# Editing a minibinder against a Deinococcus TlpA family protein

The target is a TlpA family protein disulfide reductase from Deinococcus.

Target sequence: MRLLCIWLCISLVSAGGQASAGATLPALEVSTAAAQPLRMPAPSDSKPLVVNFWASWCAPCRAELPLLLAAQRAGRVRVLAVNIGETPATAGAFLKREGLTVLNVAFARAADVGGWIIPGLPTTVRVGTGWRDTGRRYGPLHPGDPLLLPVPK

Starting binder: GREEVRRLIARIRALADRAAEEFGDERYDAFKRHLVWQIRRKGLSPEEVRRILDRFERLVREGASFDEINAEIQRLL

A model of the two together, with the target as the first chain:
């Protein structure tokens, strides 16, 4: 009987806290197309921030941007598509050609976001309460990807 | 095997850094990181990586654009 209570406490800790807890991310040093510092509302587990890192020369990045726009429009997450190493003119011309101009975008050099650990493009990070990393994808997103949804309870 | 690929990757990184400086093009920094990640993820042989390095080196020497370099290297992956 005493072993059952210990097992239940261990199971609750294992099931709840550690699976959803991630490292606190460093400040995201990004700018608008007008070269102004960008400030994001505080993310939460019920309305997380999905940060995607992309470039117009990256074929799998191009292929997945419509999934990010759809997630932005559904309104269950906030999306920020961070262009890496391109000018606003280059990225903007691409977004216009692809019908993606309403996608929420920001701009950075790869060196300025290194603390987010971006080994290649695309990389997508879901950010929840306390600016915690709640999940990430290295490489392409999938249709129905759980990163594009609120943090599971 | 893996030592040879590592040495070839170091040469690819150095070439990308020279291209970034020579052409004043910041895209080469993210491009080299992505290229190295693809080489490793696909498990390319030393021969395949040497082919990429030789092509990249030739295109940089010829003054090819970033878009031409990206398209050609992508074809070799």
């Amino acid at each position: 009987m005493r072993l059952l209570c210990i097992w239940l406490c261990i199971s609750l800790v294992s099931a709840g806290g550690q699976a959803s807890a991630g490292a606190t991310l460093p400040a995201l040093e990004v700018s608008t197309a007008a070269a102004q510092p960008l400030r994001m509302p505080a993310p939460s587990d019920s309305k997380p921030l999905v940060v995607n890192f992309w470039a117009s020369w990256c074929a799998p990045c191009r292929a997945e941007l419509p999934l990010l726009l759809a997630a932005q429009r559904a309104g269950r997450v906030r999306v920020l598509a961070v262009n890496i190493g391109e000018t606003p003119a280059t990225a903007g011309a691409f977004l216009k050609r692809e019908g993606l101009t309403v996608l929420n975008v920001a701009f950075a050099r790869a060196a300025d976001v290194g603390g987010w650990i971006i080994p290649g493009l695309p990389t997508t990070v879901r950010v929840g309460t306390g600016w915690r990393d709640t999940g990430r994808r290295y490489g392409p997103l999938h249709p129905g990807d759980p990163l594009l949804l609120p943090v599971p309870k | 095997g893996r030592e040879e690929v590592r040495r070839l990757i170091a040469r690819i990184r150095a070439l990308a850094d020279r291209a970034a400086e020579e052409f004043g093009d910041e895209r080469y920094d993210a491009f080299k990181r992505h290229l190295v990640w693809q080489i490793r993820r696909k498990g390319l042989s030393p021969e395949e990586v040497r082919r990429i390095l030789d092509r990249f080196e030739r295109l940089v020497r010829e003054g090819a654009s970033f878009d031409e370099i990206n398209a050609e290297i992508q074809r070799l992956l």

All structures and binding outcomes here come from a predictive model, and none is measured in an experiment.

## 1. H34V

Problem: What happens when H34V puts a small, branched side chain in the binder's helix 2?

Solution: The mutant is expected to be a much weaker binder than the baseline, here the starting design. His34 lies against the target's Trp57 and Leu121 and hydrogen-bonds to the Leu121 backbone. Valine's side chain is shorter and cannot make that bond, which may be why no reliable bound arrangement emerges.

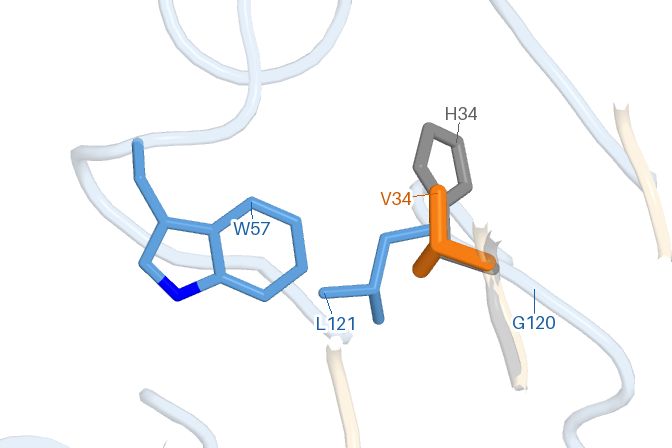
H34V is overlaid on the baseline pose near target Trp57, Gly120 and Leu121, with the old side chain gray, the new one orange and the target blue. Here and below, any dashes link polar atoms that lie close in one sampled model; the text counts only contacts that most of the models share.

## 2. L15V/R75A

Problem: How does the binder respond to L15V/R75A, which shortens side chains in helices 1 and 4?

Solution: The pair is predicted to boost binding, and this mutant becomes the baseline. Neither position touches the target consistently, before or after. Contacts do not explain the gain, and neither edit can be credited alone.

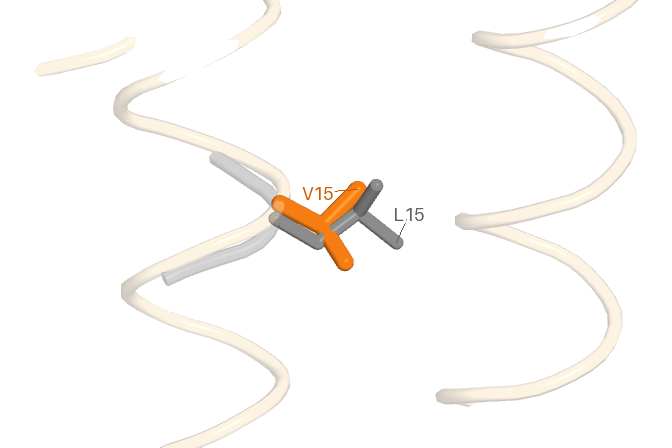
L15V is shown, with no target residue close enough to draw.

## 3. F31L/H34E

Problem: What follows when F31L/H34E exchanges two rings in helix 2 for leucine and glutamate?

Solution: These edits are expected to hurt badly. Phe31 and His34 both rest on the target's Trp57 in the baseline, but the mutant docks differently. Glu34 forms a salt bridge with target Arg73 and meets target Val102, which Leu31 only grazes. The new charge pair apparently cannot make up for the original site.

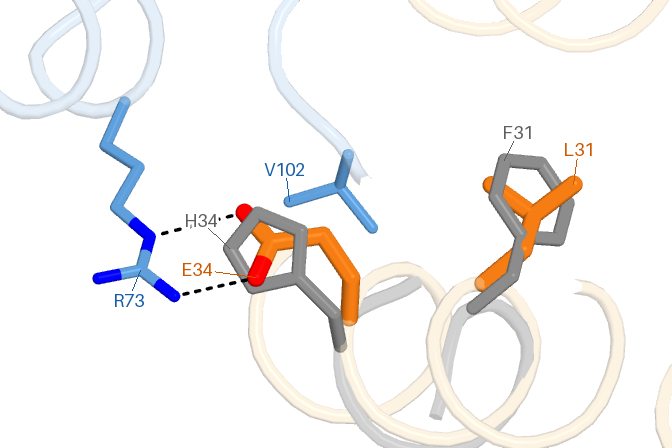
F31L/H34E is shown near target Arg73 and Val102, with the old binder overlaid on the mutant's pose.

## 4. A30R/N70R

Problem: How do two new arginines, A30R/N70R in helices 2 and 4, affect the binder?

Solution: They are predicted to diminish binding sharply, and the model finds no convincing complex. In the baseline, Ala30 brushes the target's Trp57 and Ile84, while Asn70 hydrogen-bonds to the Trp57 backbone. Long, charged side chains could crowd this area or break that bond, though either edit may be responsible.

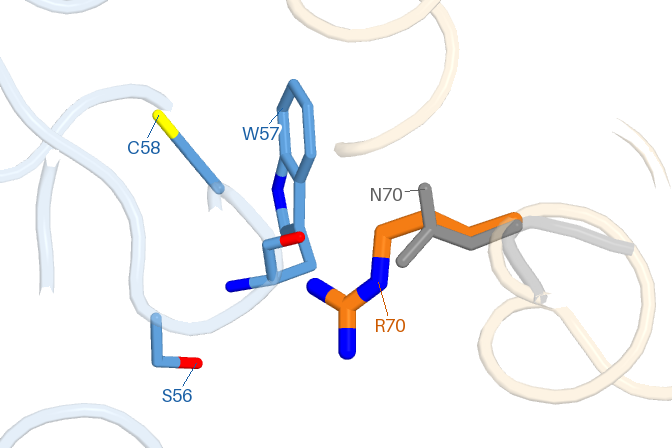
N70R is overlaid on the baseline pose beside target Ser56, Trp57 and Cys58.

## 5. H34M/W37R

Problem: What comes of H34M/W37R, which puts flexible side chains about a turn apart on helix 2?

Solution: A far weaker binder is expected, with an uncertain placement on the target. The baseline's Trp37 covers target Pro119, Gly120 and Tyr138, a surface suited to a broad ring. The mutant gives up both that ring and the His34 hydrogen bond, and the two effects cannot be separated.

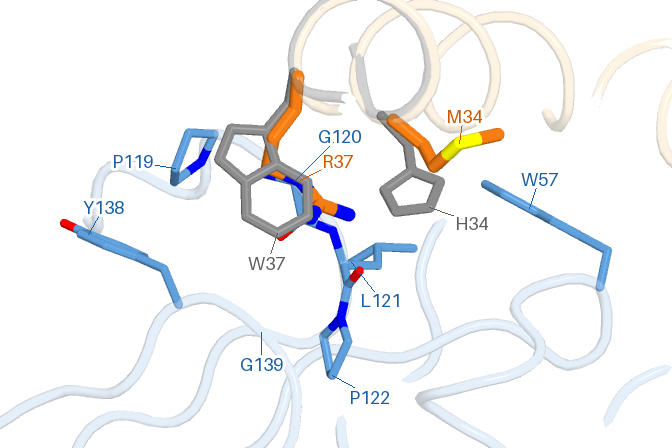
H34M/W37R is overlaid on the baseline pose near target Trp57, Pro119, Gly120, Leu121 and Tyr138.

## 6. F66H

Problem: What does a smaller, more polar ring do in helix 4, through F66H?

Solution: This edit is expected to hurt severely. Phe66 presses against the target's Trp57, whereas the histidine mutant has no dependable docking position. Histidine offers less nonpolar surface, probably making it a poorer partner for the tryptophan.

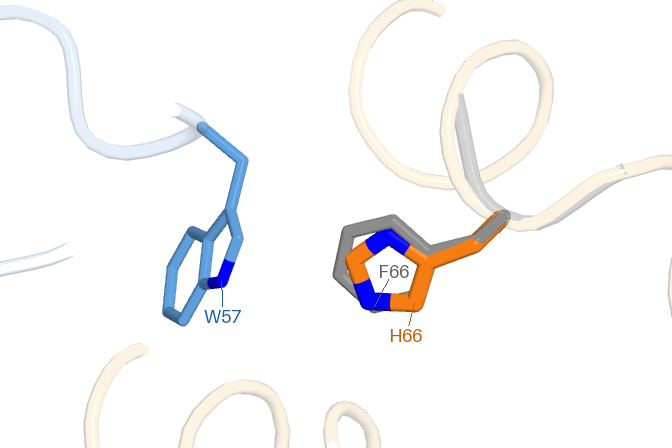
F66H is overlaid on the baseline pose next to target Trp57.

## 7. R27W/W37F

Problem: How does R27W/W37F fare, adding one tryptophan to helix 2 and removing another?

Solution: Predicted binding is greatly diminished, and no trustworthy pose remains. The baseline's Arg27 lies along target Glu86, where a positive charge is a natural fit. Tryptophan removes that charge, while phenylalanine at 37 offers a smaller ring to target Pro119, Gly120 and Tyr138. Either change could account for the loss.

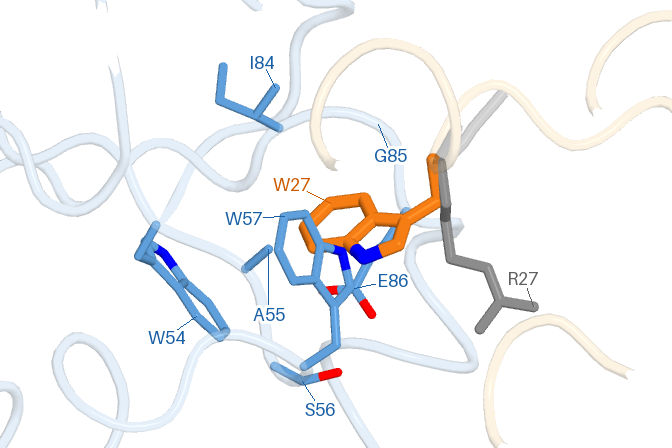
R27W is overlaid on the baseline pose near target Trp57, Ile84, Gly85 and Glu86.

## 8. E26H

Problem: What is the effect of E26H, which removes a negative charge from helix 2?

Solution: Binding is predicted to stay about the same, and the baseline is kept. Glu26 only skims the target's Gly85 and Arg109, and His26 keeps a faint touch on Gly85. The position seems too peripheral for this exchange to matter.

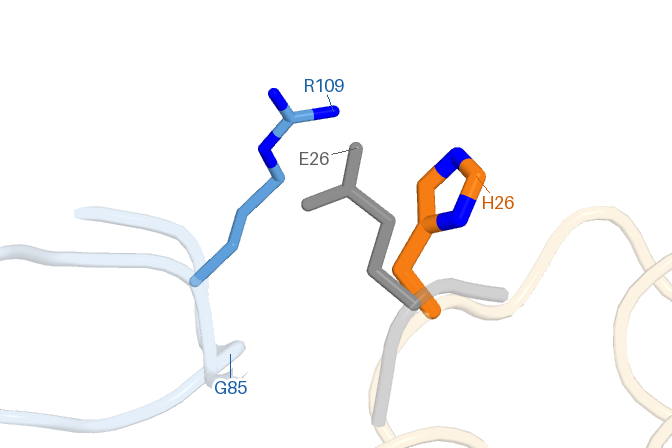
E26H is shown beside target Gly85 and Arg109.

## 9. R33L

Problem: What happens when R33L trades a charged side chain in helix 2 for a nonpolar one?

Solution: The mutant is expected to be a stronger binder and is carried forward as the baseline. Arg33 leans on target Ala110, whereas Leu33 settles on target Pro119 and Gly120, the loop that Trp37 also covers. The binder's Ala30 now sits firmly against target Ile84 as well. A compact hydrophobic group plausibly suits this uncharged patch better.

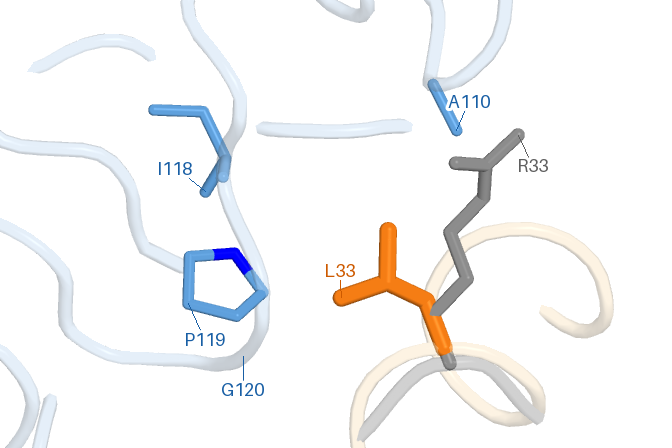
R33L is shown with target Ala110, Ile118, Pro119 and Gly120.

## 10. N70L

Problem: How does leucine perform in helix 4, where N70L replaces an amide of similar size?

Solution: It is predicted to diminish binding greatly. Leu70 touches the target's Trp57 but cannot make the backbone hydrogen bond that Asn70 provides. The binder's His34 also loses its packing against target Leu121. The bond may therefore help hold the wider interface in position.

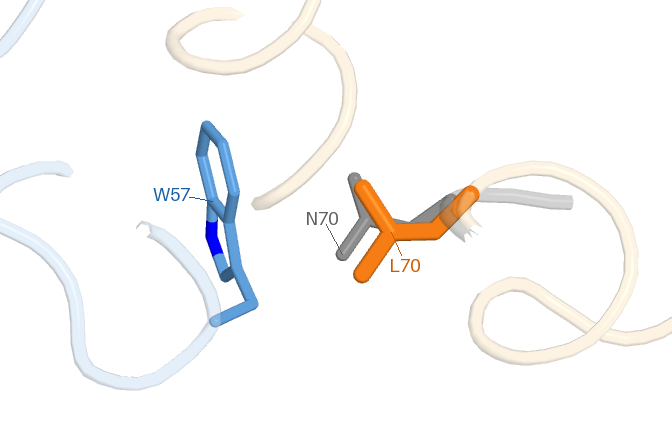
N70L is shown beside target Trp57.

## 11. F66I

Problem: What results from F66I, which swaps a helix 4 ring for a branched hydrocarbon?

Solution: The mutant is expected to be a much weaker binder. The contact between Phe66 and target Trp57 gives way to a complex the model cannot place with confidence. Since both histidine and isoleucine fall short, the site seems to need a side chain that is flat as well as nonpolar.

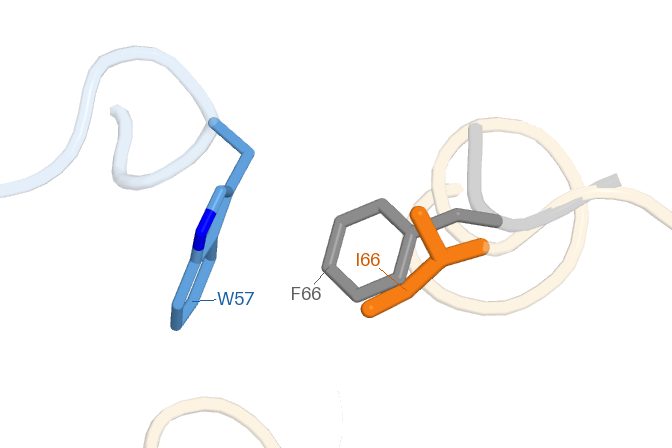
F66I is overlaid on the baseline pose near target Trp57.

## 12. D29E/F66Y

Problem: What do the conservative edits D29E/F66Y, in helices 2 and 4, do together?

Solution: They are expected to hurt a great deal, leaving no well-defined pose. Asp29 has only a glancing contact with target Ala110, while Phe66 sits against target Trp57. Tyrosine's added hydroxyl is the likelier culprit, given the other results at 66, but the longer Glu29 cannot be ruled out.

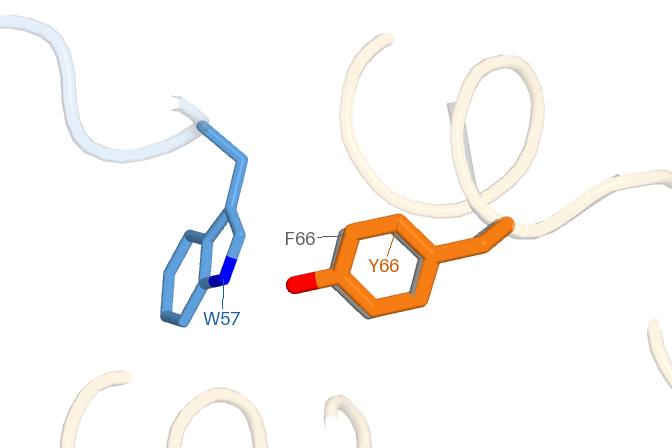
F66Y is overlaid on the baseline pose beside target Trp57.

## 13. L33E

Problem: How does a negative charge in helix 2, introduced by L33E, affect the design?

Solution: A steep drop in binding is predicted. Leu33 covers target Pro119 and Gly120, but the mutant adopts another pose, with Glu33 against the target's Ala70 and Arg73. Burying a carboxylate on the original loop is probably costly, consistent with leucine outperforming charged arginine there.

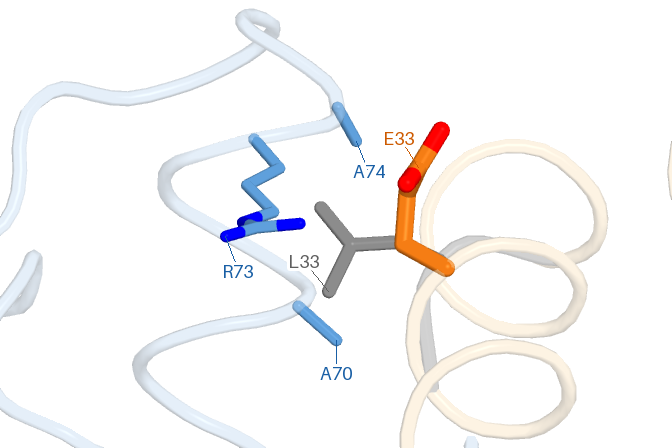
L33E is shown near target Ala70, Arg73 and Ala74, with the old binder overlaid on the mutant's pose.

## 14. R27N/L33W

Problem: What happens when R27N/L33W shrinks one side chain of helix 2 and enlarges another?

Solution: This mutant is expected to be a far weaker binder. Trp33 keeps leucine's contacts with target Pro119 and Gly120 and adds Ala110, Ile118 and Leu121. Asn27 hydrogen-bonds to target Trp57, replacing arginine's contact with target Glu86. The added contacts do not explain the decline, which might reflect the missing arginine or a strained fit for the large ring.

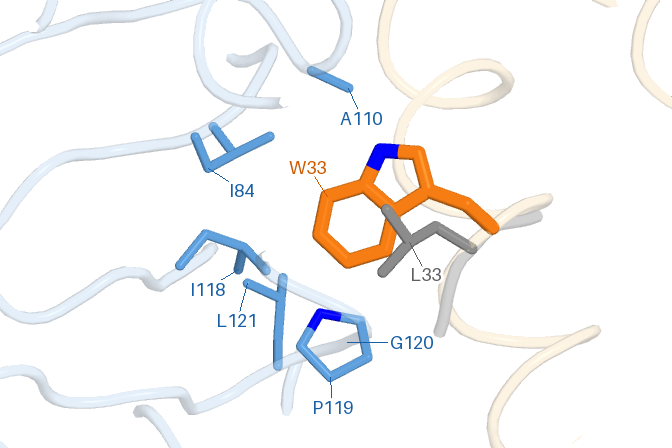
L33W is shown among target Ile84, Ala110, Ile118, Pro119, Gly120 and Leu121.

## 15. H34M/W37Q

Problem: How does methionine paired with glutamine in helix 2, H34M/W37Q, compare with the baseline?

Solution: The pair is predicted to diminish binding heavily. Met34 still meets target Trp57 and Leu121 but lacks histidine's hydrogen bond. Gln37 keeps target Gly120 and Tyr138, loses Pro119, and bonds to the backbone of Leu121 and Pro122.

Elsewhere, the binder's Arg41 bonds to the target's Tyr138 backbone and touches Gly139. Binder Ala30 gains target Trp57, while binder Arg27 leaves target Glu86. The new bonds apparently do not compensate for two rigid rings, though the loss cannot be assigned to either edit.

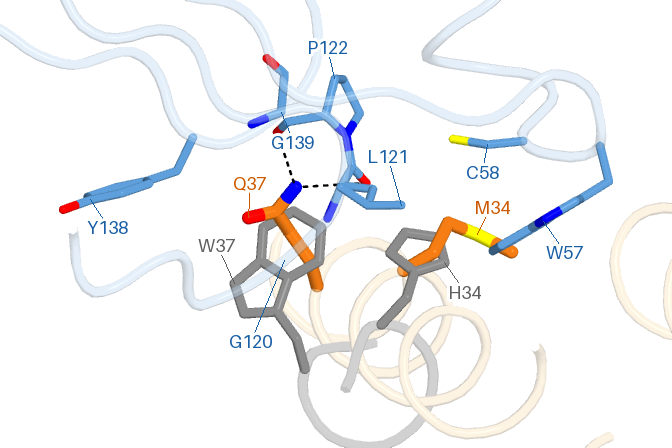
H34M/W37Q is shown with target Trp57, Gly120, Leu121, Pro122 and Tyr138.

## 16. F31Y

Problem: What does one added hydroxyl do in helix 2, through F31Y?

Solution: The edit is expected to hurt, though less drastically than the other losses so far. Tyr31 rests on the target's Trp57 just as Phe31 does, so the contacts reveal no cause. The hydroxyl may be awkward to accommodate in these nonpolar surroundings.

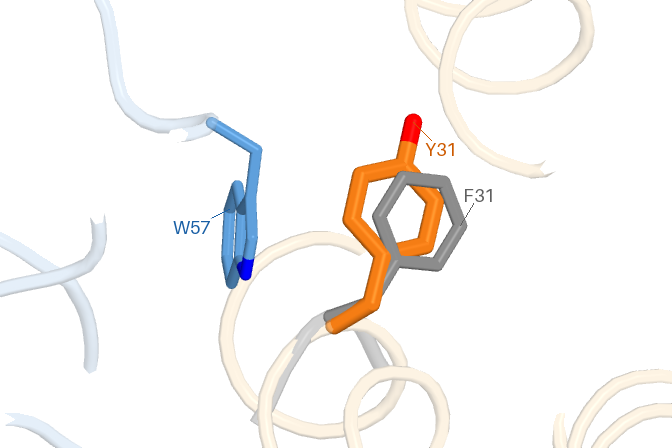
F31Y is shown next to target Trp57.

## 17. H34Y

Problem: What follows when H34Y places a longer aromatic side chain in helix 2?

Solution: A much weaker binder is expected. Tyr34 keeps target Trp57 and reaches Cys58 and Pro60, but loses both the packing and the hydrogen bond to Leu121. The binder's Leu33 also slips off target Pro119, although binder Glu26 and Ala30 gain contact with target Arg109 and Trp57, respectively. Every replacement at 34 forfeits histidine's bond, which suggests that it matters more than ring size.

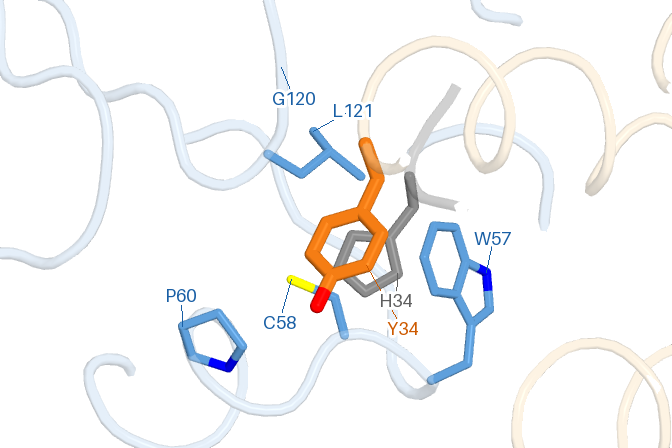
H34Y is shown with target Trp57, Cys58, Pro60, Gly120 and Leu121.

## What this target wants from a binder

The best design is mutant 9, carrying L15V/R33L/R75A. It is expected to be a much stronger binder than the starting design, and its interface is modelled with confidence.

Final binder: GREEVRRLIARIRAVADRAAEEFGDERYDAFKLHLVWQIRRKGLSPEEVRRILDRFERLVREGASFDEINAEIQALL

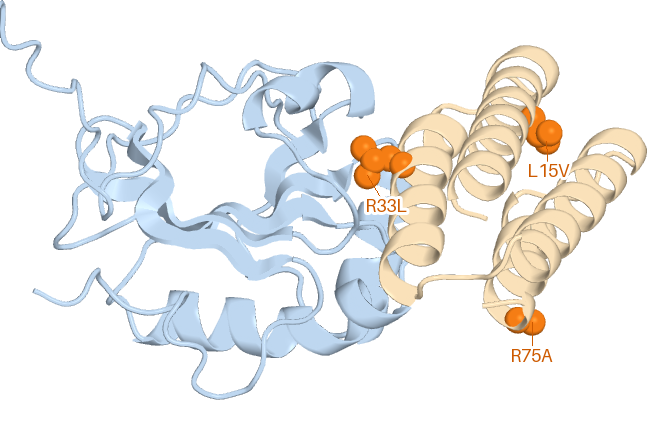
The whole final complex is shown with the target pale blue, the binder pale orange and the side chains changed from the start as orange spheres.

The predictions favor surrounding the target's Trp57 with nonpolar phenylalanines at binder positions 31 and 66. They also favor two hydrogen bonds to the target backbone, from binder His34 to Leu121 and from binder Asn70 to Trp57.

Over target Pro119 and Gly120, the preferred side chains are a medium-sized hydrophobic one at 33, namely leucine, and the broad ring of Trp37, which extends to target Tyr138. A small Ala30 by target Ile84 and a positive Arg27 by target Glu86 complete the interface. Positions 27, 30 and 37 are changed only in pairs with other edits, so their requirements are less certain.

The predictions argue against charge at 33, replacing either phenylalanine even with a close relative, and trading the backbone hydrogen bonds for extra packing. More contacts alone do not ensure stronger predicted binding.